Mutating a nanobody against HndA

The target is the bacterial NADP-reducing hydrogenase subunit HndA.

Target sequence: MVNQEIKEKIMGIIEKYQREKEKLVMILLEVQKLTDRNYIDMEWAKLIAEELKIPYTKVYDVITFYSMFSIKPRGKYVIEICKSAPCHVNKSKDVVKEFEEILNIKMGETTPDNLFTLQYTSCIGACDVAPAIKIGEKVYGNLNKEKIQQIVMDYRNNSI

Starting nanobody, numbered sequentially along the chain: QVQLQESGGGLVQAGGSLRLSCAASGRTSSLKEMGWFRQAPGKEREFVATVPRKLDLTVYADFVKGRFTLSRDNAKNMVYLQMNSLKPEDTAVYYCGAGNGDLLEILLGRADYWGQGTQVTVSS

The predicted pose of the binder on its target:
């Protein structure tokens, strides 16, 4: 059962896109941002499927196909570290270790205050500034220990 | 590792149609997405349309407004862009792009692999 406030917001997003099933990805992107937990609850996905008149399995397949989507709650800031790109592969292990130490979590986990999640992602297209990470749309490149510490501090200080 | 080759560009009058093709070769088993982008002179490359290889899902830029249709043939590692009702502002080099499927990056005009591009010119 979807909380009434969340349901009204989801319905508003669906109406914004004129109930067009071709806008599913855009609808999911906005719905994922509703709660600062960067996820799409299974019941929310069922509501979206019903309103767009498409199978729930199609919505679920889209959510599970793209790593940017999640069916489980995540942190307010999702730190994405490139795992596979040739330009990142030799240095990404050091970046992962430094984030794990500063945040006191392992890759794939969320900090106890629900502020950060660490996860791997596909190549972010930032080879000229490797090693790099992404948080939302922002890319942080030429990373070293000091820059990583500053990034985490900045997000902690600006969080609500 | 992955090579992309576009074809089908050319000169067409406004209101006309063109069909672009993109063939992927090499280590294509890791690709999650293939799609189309374009770059007009003096402008940044922009997203046009994309399709994931495993889903019946196509995503289009807002300016397409139903004029373009993206289709695919996974067995041949091909994607096609049917462009109808072409306008002079559609004039650009059209690029095939492919990658491992971070959709937000694709919507921002980024991909892991690029073709050489094919010129589409729409005369008034």
């Amino acid at each position: 059962m979807v909380n009434q406030e969340i349901k009204e917001k989801i319905m508003g997003i669906i109406e914004k896109y004129q109930r067009e099933k071709e806008k599913l990805v855009m609808i999911l992107l906005e719905v994922q941002k509703l709660t600062d937990r960067n996820y799409i609850d299974m019941e929310w996905a069922k509501l979206i499927a019903e309103e767009l008149k498409i199978p729930y399995t199609k919505v679920y397949d889209v959510i599970t196909f793209y790593s940017m989507f999640s069916i489980k709650p995540r942190g307010k800031y999702v730190i994405e570290i490139c795992k596979s790109a040739p330009c990142h592969v030799n240095k990404s292990k050091d970046v992962v270790k430094e984030f794990e130490e500063i945040l006191n979590i392992k890759m794939g986990e969320t900090t106890p205050d629900n502020l950060f999640t660490l996860q791997y992602t596909s190549c972010i297209g930032a080879c000229d500034v490797a090693p790099a990470i992404k948080i939302g749309e922002k890319v942080y490149g030429n990373l070293n220990k000091e820059k990583i510490q500053q990034i985490v501090m900045d997000y902690r200080n600006n969080s609500i | 590792q992955v090579q992309l080759q576009e074809s089908g560009g050319g000169l067409v009058q406004a209101g006309g149609s063109l069909r672009l093709s993109c063939a992927a070769s090499g280590r294509t088993s890791s690709l999650k997405e293939m799609g189309w982008f374009r770059q007009a002179p003096g402008k940044e490359r922009e997203f046009v349309a994309t399709v994931p290889r495993k889903l019946d899902l196509t995503v289009y830029a807002d300016f397409v407004k139903g004029r373009f249709t993206l289709s695919r043939d996974n067995a041949k590692n091909m994607v096609y862009l049917q462009m109808n009702s072409l306008k002079p502002e559609d004039t650009a080099v059209y690029y095939c792009g492919a990658g491992n499927g971070d959709l937000l990056e694709i919507l921002l005009g980024r991909a892991d692999y690029w073709g050489q591009g094919t010129q589409v010119t729409v005369s008034s």

All structures and outcomes here are computed predictions, unverified by measurement.

Q: Binder K54 in CDR2 grazes target F65, and N100 in CDR3 makes a backbone hydrogen bond to target S122. Would K54P with N100L be a step backward?

A: Yes, predicted binding worsens, and the starting design stays the running best. No reliable pose emerges to show why.

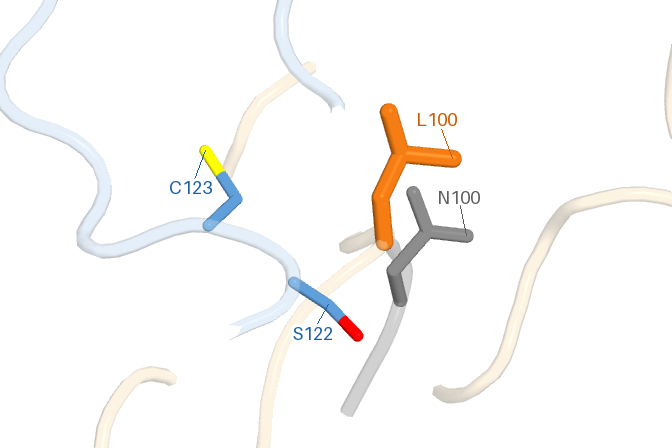
N100L near target S122 and C123, with the old side chain gray, the new one orange and target residues blue. Here and below, any dashes link polar atoms that lie close in one sampled model; the text follows the consensus of the predictions, so the two can differ.

Q: In CDR3, D102 lies near the like-charged target E80, and E105 forms a salt bridge with target K134. Claim: D102N with E105R beats the running best. Agree or disagree?

A: Disagree; it is predicted to bind worse. Its placement is uncertain, and any relief of charge repulsion is evidently insufficient.

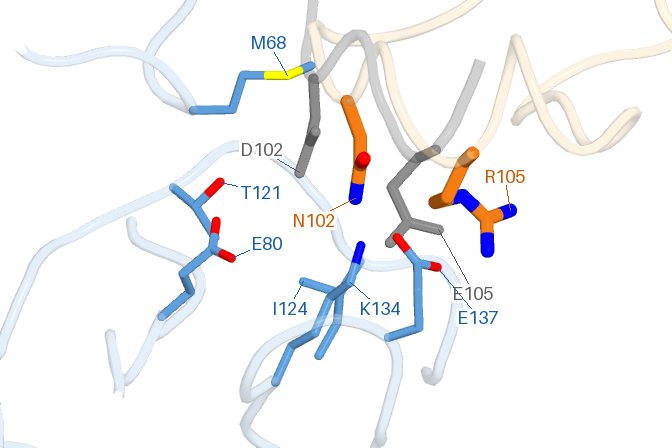
D102N and E105R near target E80, K134 and E137.

Q: K32 in CDR1 rests against target F65, which binder K54 brushes. Is the K32N and K54P design stronger or weaker than the running best?

A: Much weaker, as modelled, with no dependable pose. Shorter asparagine may lose the packing, or proline may distort CDR2.

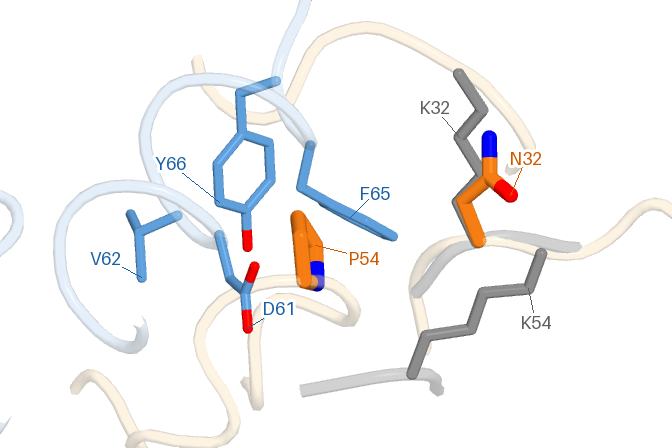
K32N and K54P laid onto the earlier pose, near target F65 and Y66.

Q: In CDR3, D102 neighbours target E80 and D112 skims target C123. Characterise the outcome of D102G with D112I.

A: Impaired predicted binding. The new contacts are unresolved, though glycine could make the loop too flexible.

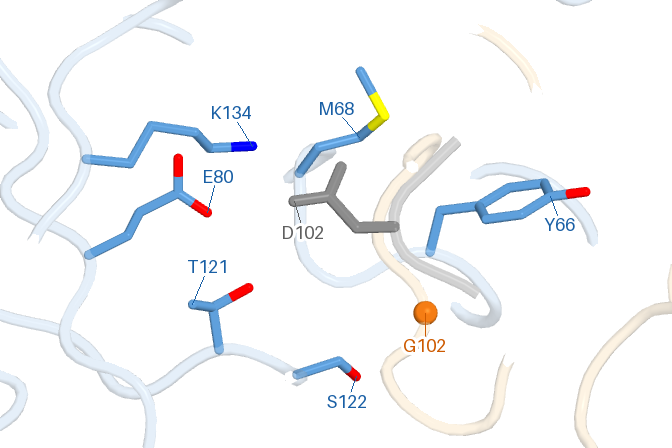
D102G laid onto the earlier pose, near target E80 and K134.

Q: L57 in CDR2 lies against target V25 and V62, while binder N100 hydrogen bonds to target S122. Would L57P with N100Y set the binder back?

A: Yes, predicted binding falls sharply. No clear pose results; proline may both remove hydrophobic contact and strain the backbone.

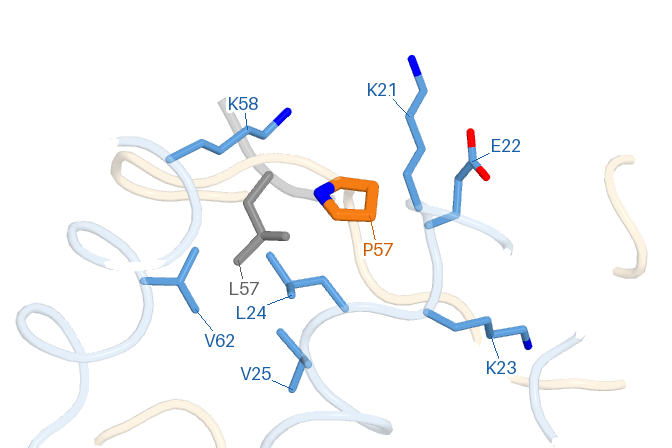
L57P laid onto the earlier pose, near target V25 and V62.

Q: Binder D102 and D112 sit by target E80 and C123, respectively. Claim: D102W with D112W makes a better binder. Agree or disagree?

A: Disagree; computed binding is worse. The pose is unsettled, and two bulky rings may be hard to accommodate.

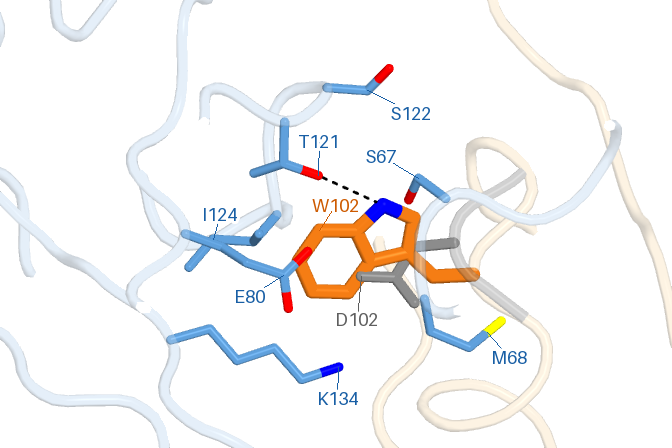
D102W near target M68, E80 and K134.

Q: In CDR2, P52 contacts target F65 and Y66, and L55 contacts target D61, V62 and F65. Is the P52L and L55I design stronger or weaker?

A: Much stronger, by prediction, and it becomes the running best. L52 touches target Y66, while I55 keeps its predecessor's partners and adds target K58 and Y66. Binder K54 settles against target F65, binder Y60 makes a backbone-to-backbone hydrogen bond with target E22, and binder L57 trades target V25 and V62 for L24. Binder N100 loses its bond to target S122. The aliphatic pair probably seats CDR2 better on this largely hydrophobic patch, though neither mutation can be credited alone.

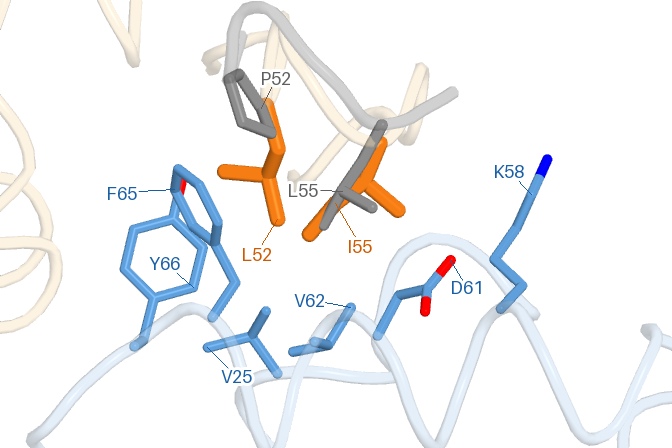
P52L and L55I near target K58, D61, V62, F65 and Y66.

Q: Binder L52 now meets target Y66, and L104 in CDR3 meets target M68. Characterise the outcome of L52R with L104V.

A: Severely impaired predicted binding, without a trustworthy pose. Arginine may bury a charge, and valine may fall short of the methionine.

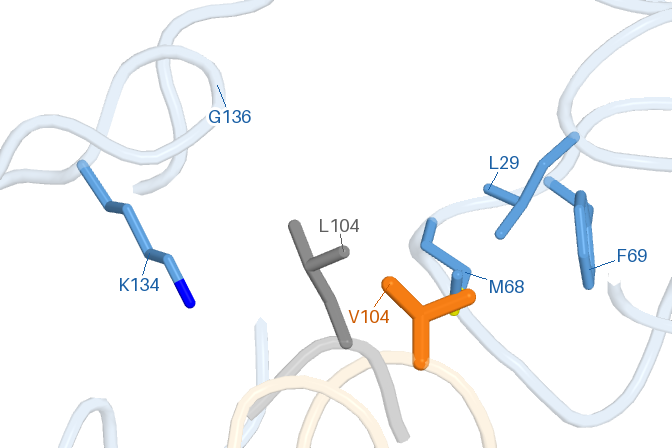
L104V laid onto the earlier pose, near target L29 and M68.

Q: In the running best, both D102 and E105 form salt bridges with target K134. Would D102E with E105T be a step backward?

A: Yes, a large one in predicted binding. Threonine removes a charge and glutamate moves one outward, but with no reliable contacts the cause stays open.

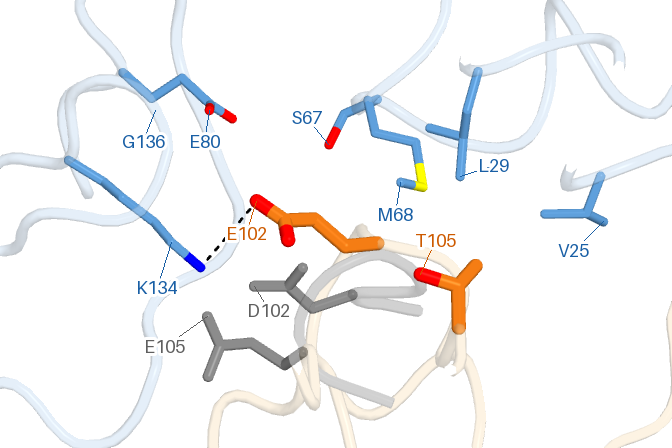
D102E and E105T near target M68, E80 and K134.

Q: In CDR3, L103 nestles among target V25, Y66 and M68, and binder L104 shares that methionine. Claim: L103H with L104M binds better. Agree or disagree?

A: Disagree; it is expected to bind far worse. The pose is uncertain, but polar histidine plausibly suits this greasy patch poorly.

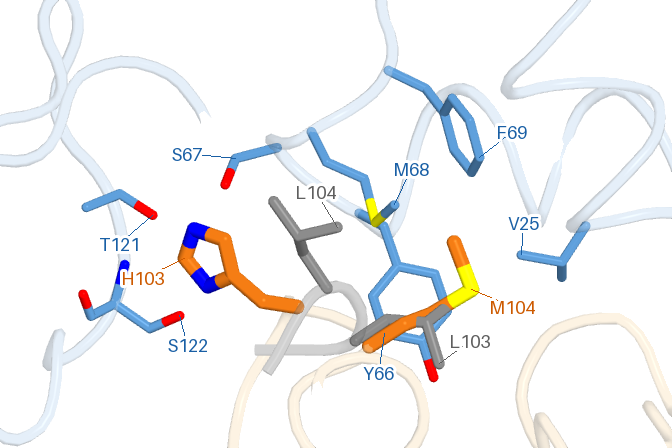
L103H and L104M laid onto the earlier pose, near target V25, Y66 and M68.

Q: G101 in CDR3 lightly touches target Y66 and S122, and binder L103 contacts target V25, Y66 and M68. Is the G101L and L103I design stronger or weaker?

A: Far weaker, as computed, with no settled placement. Added bulk or altered branching may disturb the loop's shape.

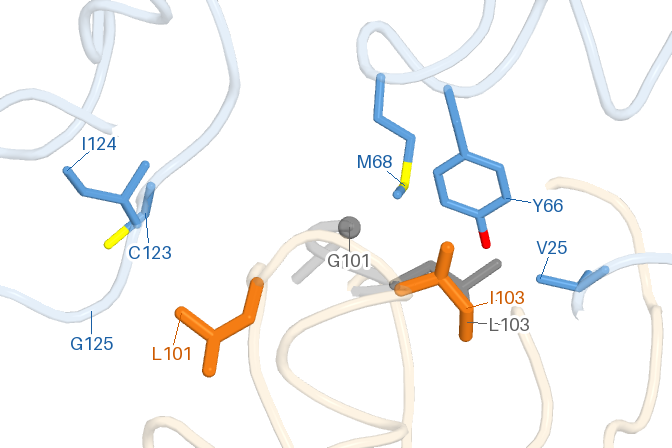
G101L and L103I near target V25, Y66, M68 and C123.

Q: In CDR3, L104 leans on target M68 and L103 on target V25, Y66 and M68. Characterise the outcome of L103F with L104Y.

A: Greatly impaired predicted binding. No convincing pose appears, perhaps because the rings crowd a space that fits leucines.

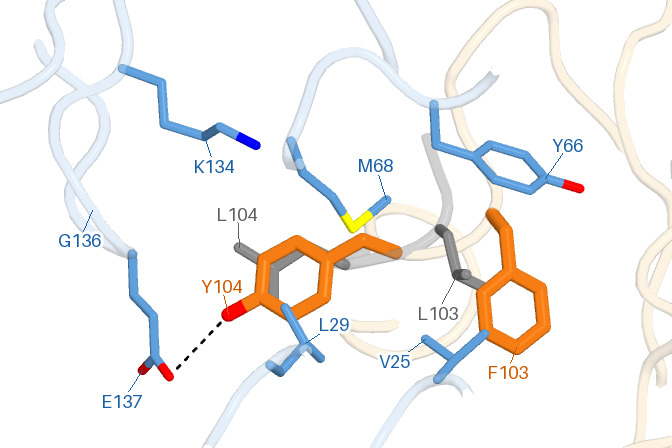
L103F and L104Y near target V25, L29, Y66 and M68.

Q: L104 and L107 in CDR3 touch target M68 and M26, respectively. Would L104F with L107F be a step backward?

A: Yes, modelled binding worsens greatly. The new contacts are unknown, but shape may matter here as much as hydrophobicity.

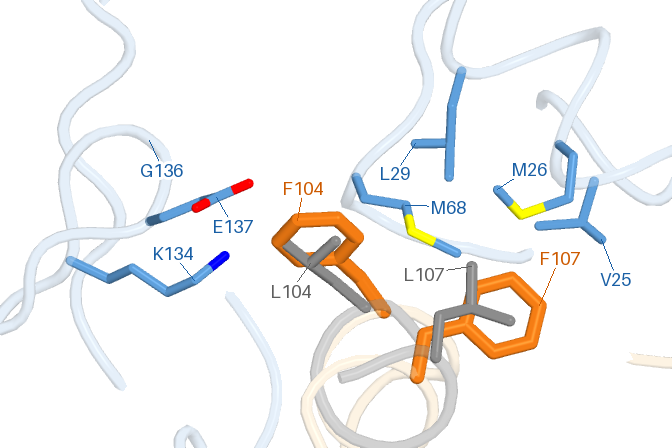
L104F and L107F near target M26, L29 and M68.

Q: D56 in CDR2 just reaches target K58, and binder G101 grazes target Y66 and S122. Claim: D56W with G101P improves binding. Agree or disagree?

A: Disagree; predicted binding is far worse. Without a firm pose, tryptophan's bulk and proline's rigidity both remain possible causes.

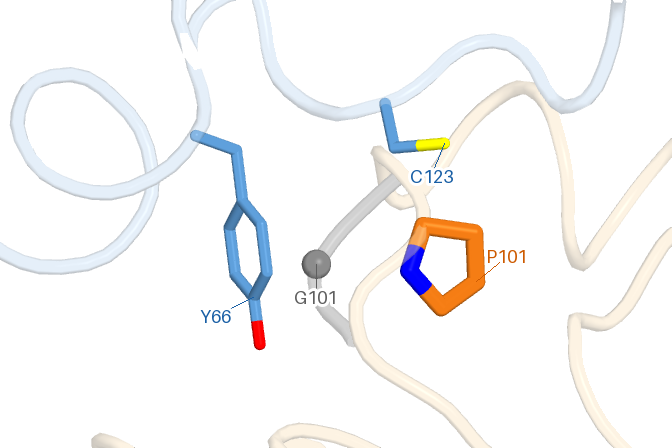
G101P near target Y66 and C123.

Q: T58 in CDR2 rests on target E22, and binder L103 on target V25, Y66 and M68. Is the T58Q and L103I design stronger or weaker?

A: Much weaker, by prediction. I103 keeps the same partners, while Q58 only brushes target E22. Binder V59 moves from target V25 to M26, and binder L104 gains target L29. Binder I55 loses target Y66, and binder Y60 loses its backbone bond to target E22. These changes suggest a poorer overall fit.

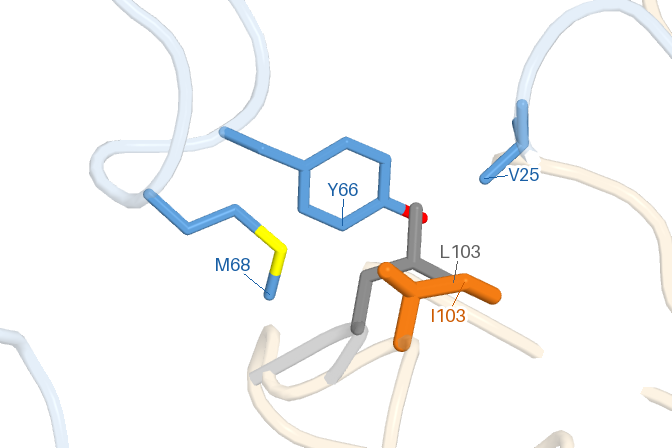
L103I near target V25, Y66 and M68.

Q: Binder I55 contacts target K58, D61, V62, F65 and Y66, and binder L103 contacts target V25, Y66 and M68. Characterise the outcome of I55F with L103F.

A: Heavily impaired predicted binding. The pose shifts, with F55 losing target K58 and F103 adding target F69. Despite fresh packing against target E22, K23 and M26, the hydrogen bonds from binder E33 to target Y66 and binder Y60 to target E22 disappear. The larger rings may lever the nanobody out of position.

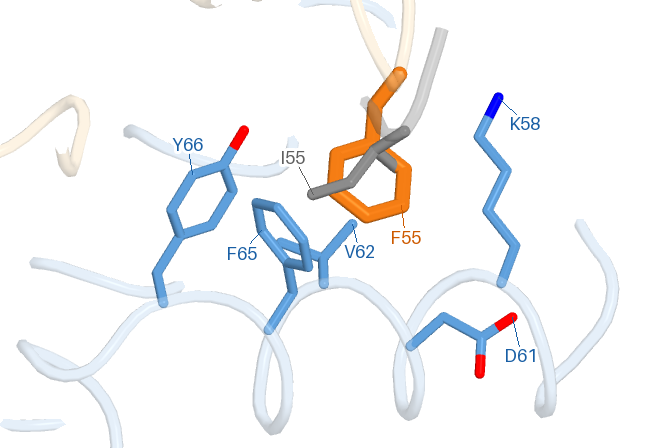
I55F near target K58, D61, V62, F65 and Y66.

Q: Binder T58 sits against target E22, and binder E105 pairs with the charge of target K134. Would T58L with E105R be a step backward?

A: No, a step forward in predicted binding, and both mutations join the running best. L58 only skims target K21 and E22, and R105 has no lasting target contact. Binder I55 gains a backbone hydrogen bond to target K58 but loses target Y66. Binder L57 moves from target L24 to K58, and binder Y60 gains target K23. The mutated residues' own contacts do not explain the gain, which may come from CDR2 resettling.

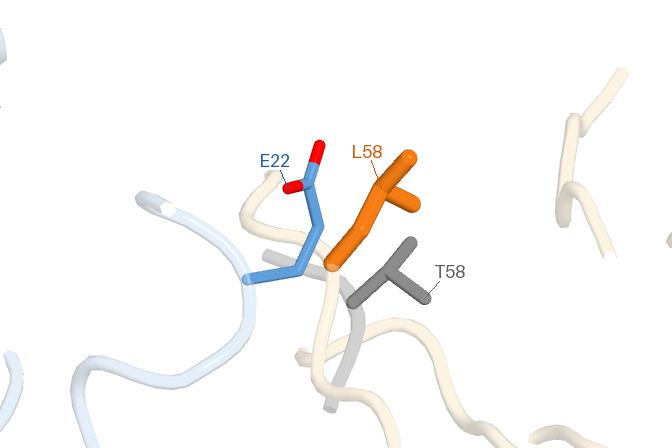
T58L beside target E22.

Q: Binder K32 lies against target F65, and binder D102 now just grazes target C123. Claim: K32W with D102V beats the running best. Agree or disagree?

A: Disagree; it is predicted to bind far worse, so neither mutation is kept. No reliable pose emerges; tryptophan may be too large, or CDR3 may need aspartate to hold its shape.

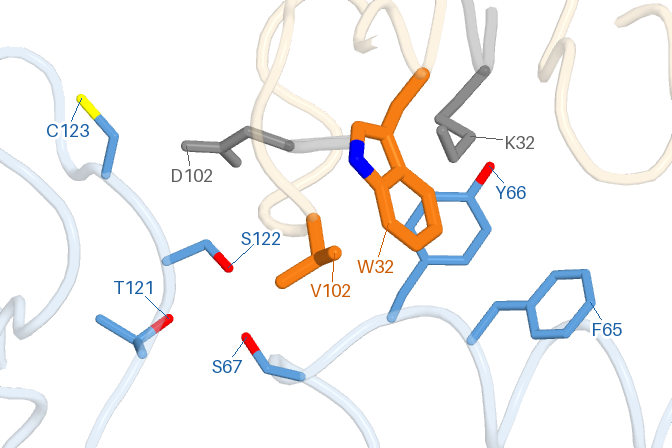
K32W and D102V near target F65, Y66 and C123.

The best design overall carries P52L, L55I, T58L and E105R. It has a confidently modelled interface and is predicted to bind far better than the start.

Final sequence: QVQLQESGGGLVQAGGSLRLSCAASGRTSSLKEMGWFRQAPGKEREFVATVLRKIDLLVYADFVKGRFTLSRDNAKNMVYLQMNSLKPEDTAVYYCGAGNGDLLRILLGRADYWGQGTQVTVSS

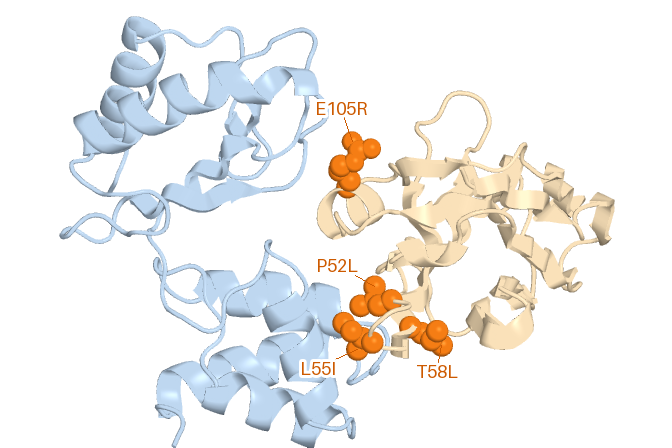
The whole final complex, with the target pale blue, the binder pale orange and side chains that differ from the start as orange spheres.

The predictions favor medium-sized aliphatic side chains on this target's hydrophobic surface. In CDR2, that means L52 against target Y66, I55 against target K58, D61 and V62, and binder V59 against target V25. In CDR3, it means L103 against target V25, Y66 and M68, with binder L104 also on that methionine.

Around this core, they favor binder K32 and K54 on target F65, a hydrogen bond from binder E33 to target Y66, and backbone hydrogen bonds to target E22, K23 and K58. Binder L58 and R105 are favored as a pair, so the salt bridge from position 105 appears dispensable.

The predictions disfavor designs with aromatic rings at binder positions 55, 103, 104 or 107, new prolines in the loops, or replacements for binder K32, G101 or D102. Every mutation is tested with a partner, so these cautions apply most firmly to the combinations tried.